# Design review: a minibinder for ribosomal-protein-alanine N-acetyltransferase

The target, from Marinospirillum: MSDSRLRVLNEDDLAPLLELAASDPQAWQETGWLASLQQDEVWGLHAAAGELQAALVLGWGYLEAEVLYVLVAPQFRRQGLAKQLLKQAIFRAQQEKAERLLLEVRASNQAACLLYQHLGFALDGRRKGYYTCQSSPTGREDALLMSLQLQT

The starting binder, 89 residues long: MIKEYIQEMVDLFDEIIDLLGDDSEEVDILKKSIKEIEKSDDDDVKIFKARKLMELLKEFLPSFLREKSSDDLKEVIKMIFRVYRRIRR

Modelled complex:
């Protein structure tokens, strides 16, 4: 944990990202990852031995940034890696003078929601049936829209 | 779902054009690009052209903000970027 290293990822990191994403049945496919590596700011946390432990995708807008994806390998969960990545995303958004940092999260993901609230994100709204959800009666699940106000 | 996002993006660009007025070369270029998106039948072609439209917006944005720096214009621009992120996925 204390030895984890943050760095920006590029197209050469596609294979490790796909391996990391294999643990998430809802993960983006190869084309989505390649597009993000070309168009977004992707951060990775690596172990001292070089293994990619977690990743975050940061998208840029006008006066806003958005956390598009946060993924932590199962064996490294509950070690604060997602929090480290989110703090980096907040720092980057502040550097670029964004007014807000946005994200969307499944309504059922209590652990993520608590983490975001702890970091200062507030609930902005809700998108009905935004996510696919096999366990729900409708096959859909709501998204919570959250934002963090930034001082620029 | 993708068709709905593309239509929302077109509508937002129409709002920018209304806020700016019709007199500039940049506005004319945006109008042409929007028309090309509307004429396309293939969603993949529409997505590619939407990407080109976003490149134009980013290029023209400093000029638009110098000419008309309003909260309404800024809010529509923010909405366009949000909708586009849904399109490119």

The site spans target strands carrying acidic E64, E66 and E104, hydrophobic L68 and L102, and basic R100 and R127. Target loops add W28, D40, Y62, E99 and Y130, and a helix presents Q38 and Q39. The binder meets this surface mainly with its fourth helix, helped by the third.

All structures and outcomes here are computed, with nothing measured in a laboratory. Each design is compared with its parent, the best design up to that point.

## Along the fourth helix

The first design changes R to L at both positions 85 and 86, and predicted affinity falls sharply. In the parent, both arginines form salt bridges with target E66, and R86 also pairs with E104. Leucine cannot make these pairs, a possible reason why the calculation no longer places the binder reliably.

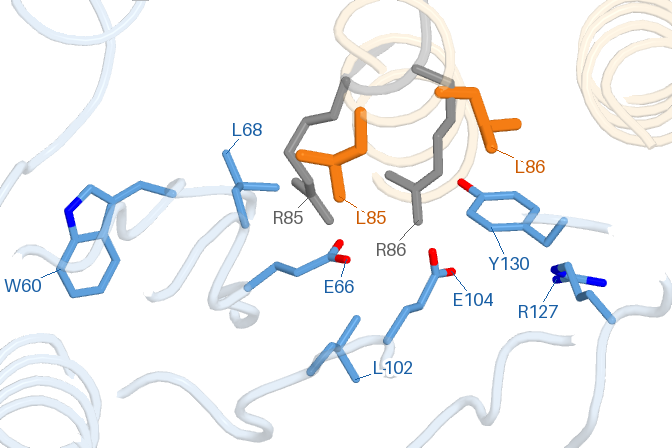
R to L at positions 85 and 86 near target E66 and E104, with old side chains gray, new ones orange and target residues blue. Throughout, dashed lines are the polar contacts of just the one model drawn; the description keeps to bonds found in a majority of the models.

K to Y at position 74 with R to P at position 88 is strongly disfavored by the calculation. The parent's K74 rests against target Y62, and its R88 pairs with target D40. The new complex is too uncertain to read, though proline may disrupt the end of the helix.

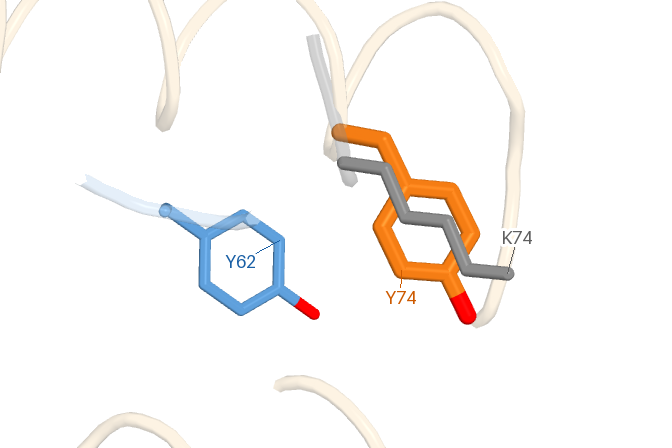
K to Y at position 74, beside target Y62.

With R to F at position 85 and R to K at position 86, predicted affinity rises sharply. Binder F85 gives up the salt bridge to target E66 but lies against G59, W60, G61, E66 and L68, where the glycines plausibly leave room for a flat ring. Binder K86 keeps the pairing with target E104, while binder R51, Y84 and R88 gain contacts with target Q39. The ring's broader fit is a likely explanation, although neither change is tested alone. Both carry forward.

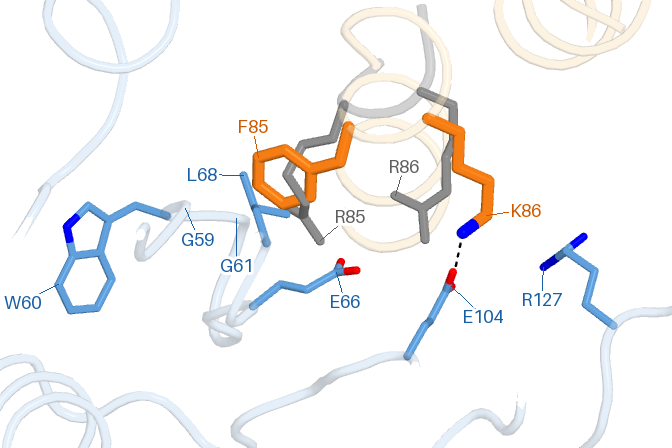
R to F at position 85 and R to K at position 86, with target G59, W60, G61, L68 and E104.

## Around target E64 and E99

Changing K to H at position 78 and R to L at position 89 lowers predicted affinity greatly. Histidine hydrogen-bonds to target E64 but loses lysine's salt bridge to E99. In the new parent, R89 pairs with target E66 and E104, whereas leucine leans on target W28. The binder also shifts, taking its K74 and I77 off target Y62, which suggests that the lost charge pairs help hold it in place.

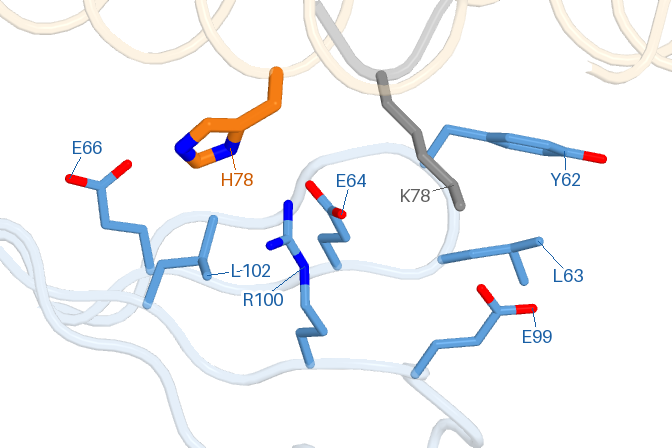
K to H at position 78, near target Y62, E64 and E99.

The calculation disfavors K to E at position 74 combined with K to N at position 78. Binder E74 adds a hydrogen bond to target Y62, and binder N78 makes one to the backbone of target L63. These apparently fail to make up for the parent's K78, which both lies along target Y62 and pairs with E99.

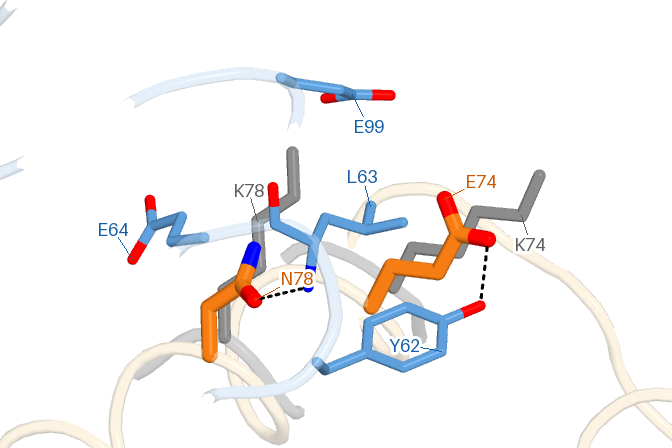
K to E at position 74 and K to N at position 78, with target Y62, L63, E64 and E99.

## Target Q39 and the acidic strands

Y to E at position 84 and K to E at position 86 together lower predicted affinity. Position 84 loses its hydrogen bond to target Q39. Binder E86 gains a salt bridge to target R127 and a hydrogen bond to Y130, but it sits near target E66 and E104, whose repulsion may outweigh those gains.

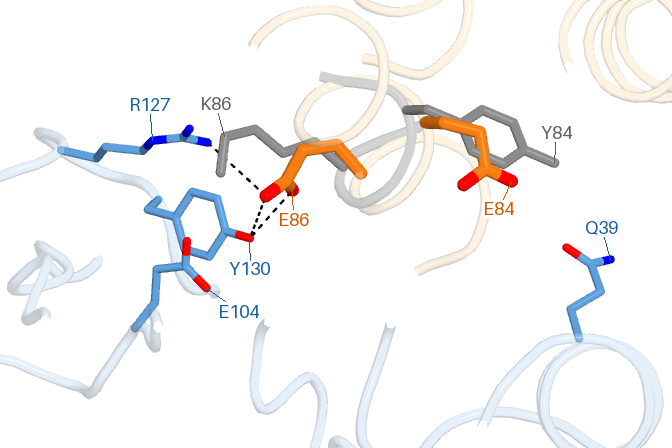
Y to E at position 84 and K to E at position 86, with target Q39, E104, R127 and Y130.

A design with I to A at position 77 and R to H at position 82 is disfavored by the calculation. Alanine still touches target Y62, with less surface to offer. Histidine trades arginine's salt bridge to target E64 and contact with L102 for hydrogen bonds to E66 and E104. Either change could be responsible.

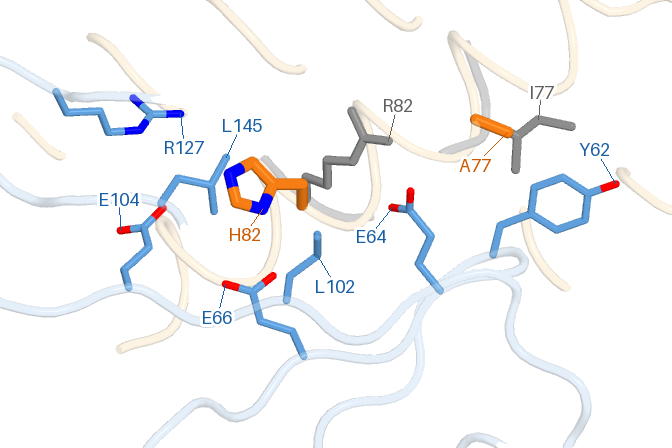
I to A at position 77 and R to H at position 82, with target Y62, E64, E66 and E104.

After R to Y at position 82 and Y to S at position 84, predicted affinity falls. The new tyrosine hydrogen-bonds to target E104 and R127 instead of pairing with E64. Serine makes no lasting contact, and target Q39 loses its hydrogen bonds from binder positions 84 and 88.

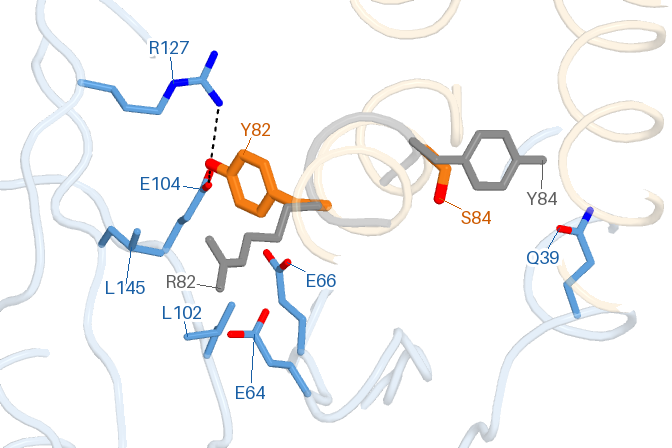
R to Y at position 82 and Y to S at position 84, with target Q39, E64, E104 and R127.

R to M at position 82 with Y to I at position 84 also lowers predicted affinity. Methionine preserves the contact with target L102 but not the salt bridge to E64, and isoleucine cannot hydrogen-bond to target Q39. Despite new hydrogen bonds from binder R51 and K58, hydrophobic bulk seems a poor substitute for these polar groups.

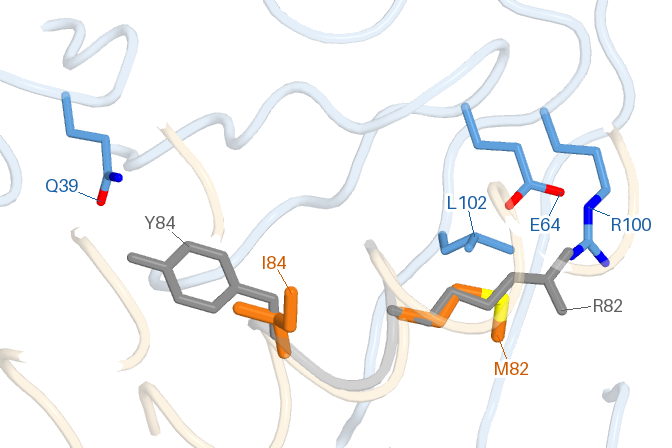
R to M at position 82 and Y to I at position 84, with target Q39, E64 and L102.

## The binder's C-terminal end

For K to Y at position 78 with R to K at position 88, predicted affinity drops steeply. The parent uses these positions to pair with target E99 and D40, respectively. Tyrosine removes the first charge and lysine keeps the second, but no dependable arrangement emerges to show which contacts survive.

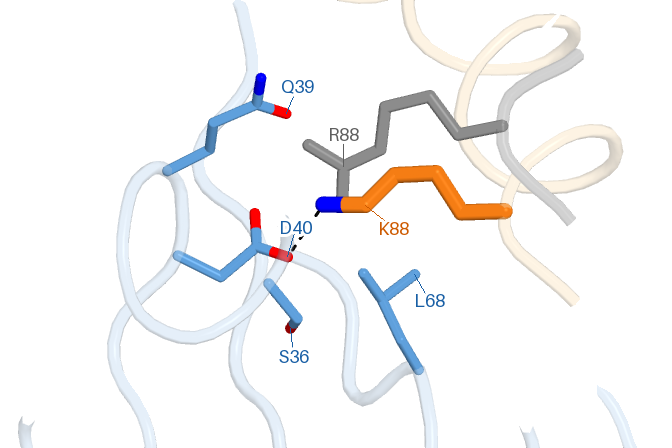
R to K at position 88, near target Q39 and D40.

I to L at position 77 with R to K at position 89 is favored by the calculation. Leucine sits against target Y62, as isoleucine does. Lysine keeps the salt bridges to target E66 and E104 and touches L68, giving up arginine's hydrogen bonds to Y130 and the L68 backbone. Binder R88 leaves target Q39 and gains a backbone hydrogen bond with W28. These contacts do not clearly explain the gain. This design becomes the parent.

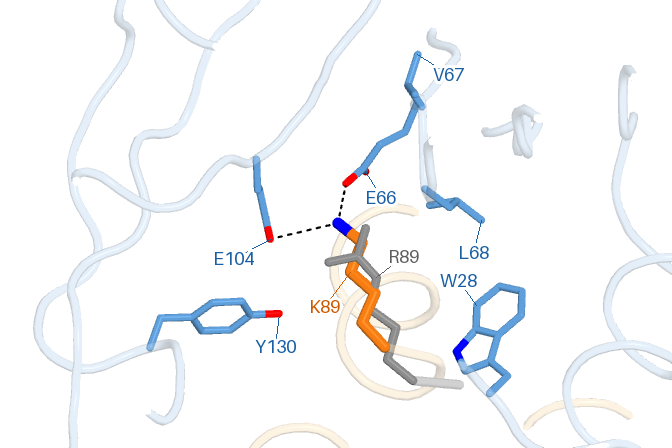
R to K at position 89, near target E66, L68 and E104.

Changing R to N at position 51 and R to Y at position 88 brings a large fall in predicted affinity. The shorter asparagine loses the hydrogen bond to target Q38 and only grazes Q39. Tyrosine meets target A35 and S36 but replaces the salt bridge to D40 with a hydrogen bond, so the missing charge may matter.

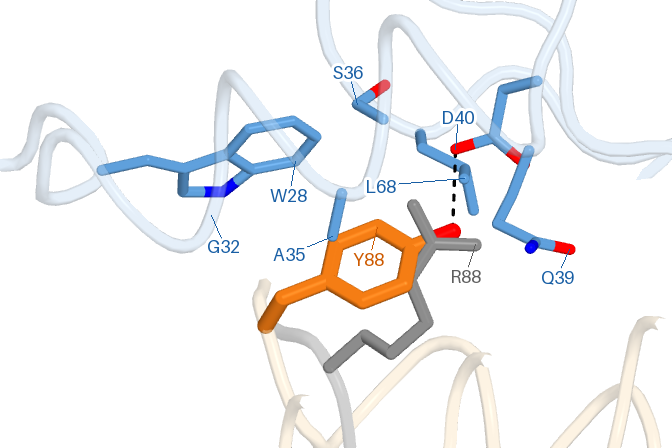
R to Y at position 88, near target A35, S36 and D40.

## The third helix and target E104

R to E at position 51 with K to R at position 86 leaves predicted affinity about the same. Glutamate hydrogen-bonds to target Q39 in place of Q38, and arginine, like lysine, pairs with target E104. Position 51 therefore appears not to need a positive charge. The parent stays.

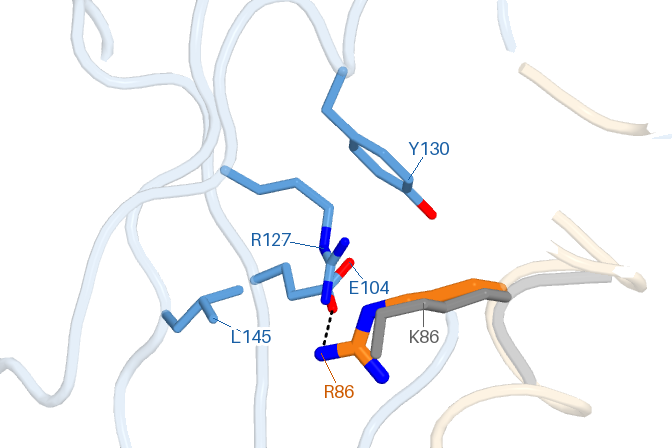
K to R at position 86, with target E104, R127, Y130 and L145.

K to R at both positions 58 and 86 is neither favored nor disfavored by the calculation. Binder R58 reaches the backbone of target W60, where lysine has no lasting contact, and binder R86 keeps the salt bridge to target E104. The added hydrogen bond brings no evident benefit, and neither change is kept.

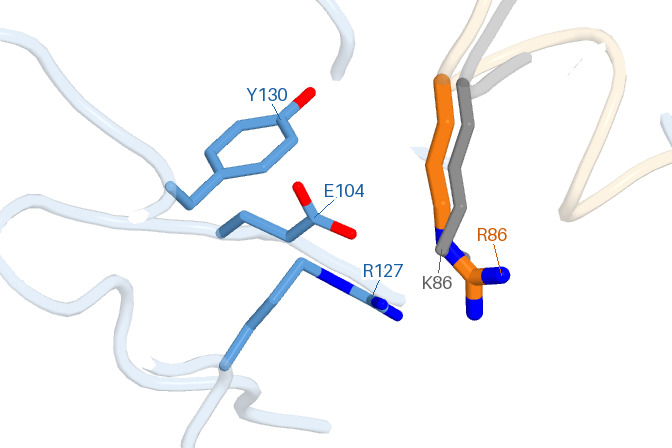
K to R at position 86, with target E104, R127 and Y130.

## The middle of the interface

With K to E at position 78 and K to A at position 86, predicted affinity falls sharply. The salt bridges to target E99 and E104 both disappear. Glutamate also puts a negative charge near target E64 and E99, probably adding repulsion, while alanine offers only a backbone hydrogen bond to target Y130.

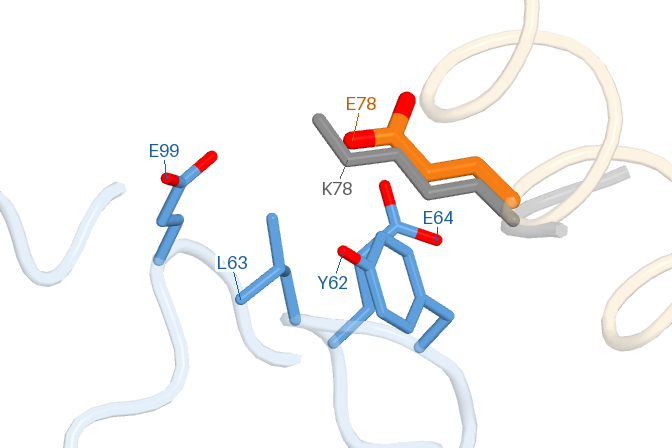
K to E at position 78, near target E64 and E99.

R to L at position 82 with F to M at position 85 is heavily disfavored by the calculation. Leucine still touches target L102 but cannot pair with E64. Methionine retains target G59, W60 and E66 but misses G61 and L68, suggesting that it covers this patch less well than a ring. Binder R51 also loses target Q38 and Q39.

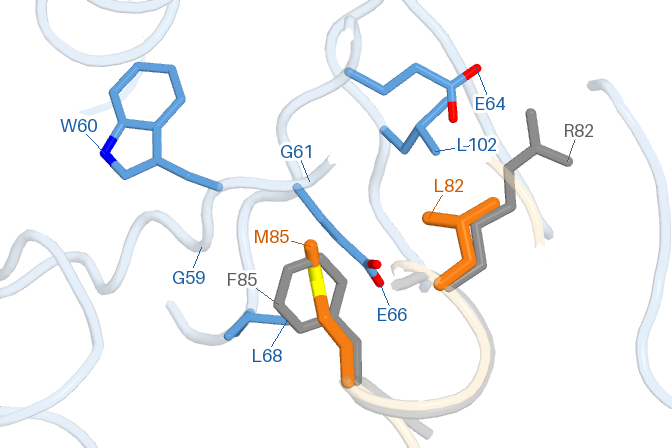
R to L at position 82 and F to M at position 85, with target W60, G61, E64, L68 and L102.

## The whole interface

The best design, strongly favored over the start by the calculation, carries I to L at position 77, R to F at position 85, and R to K at positions 86 and 89. Its interface is confidently predicted.

Its sequence: MIKEYIQEMVDLFDEIIDLLGDDSEEVDILKKSIKEIEKSDDDDVKIFKARKLMELLKEFLPSFLREKSSDDLKEVLKMIFRVYFKIRK

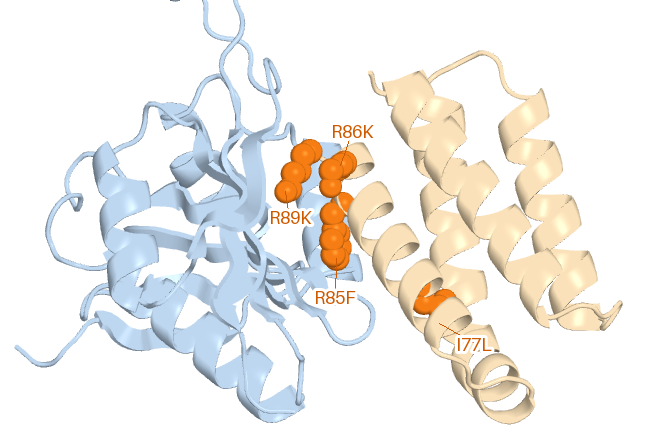
The final complex, with the target pale blue, the binder pale orange and side chains that differ from the start as orange spheres.

The predictions favor a helix that combines hydrophobic packing with well-placed positive charges. Binder L61, L65, L77 and F81 gather around target Y62 along with binder K74, and phenylalanine at position 85 covers target G59 to G61 and L68. Binder K78 pairs with target E99, R82 with E64, K or R at 86 with E104, R88 with D40, and K89 with E66 and E104. Binder Y84 supplies a hydrogen bond to target Q39, while positions 51 and 58 tolerate some variation.

The predictions disfavor designs that neutralize or reverse those paired charges, even when hydrogen bonds replace them, as well as those that remove the rings at 84 or 85 or put proline at 88. Because every design makes two changes at once, these preferences for individual positions remain inferences.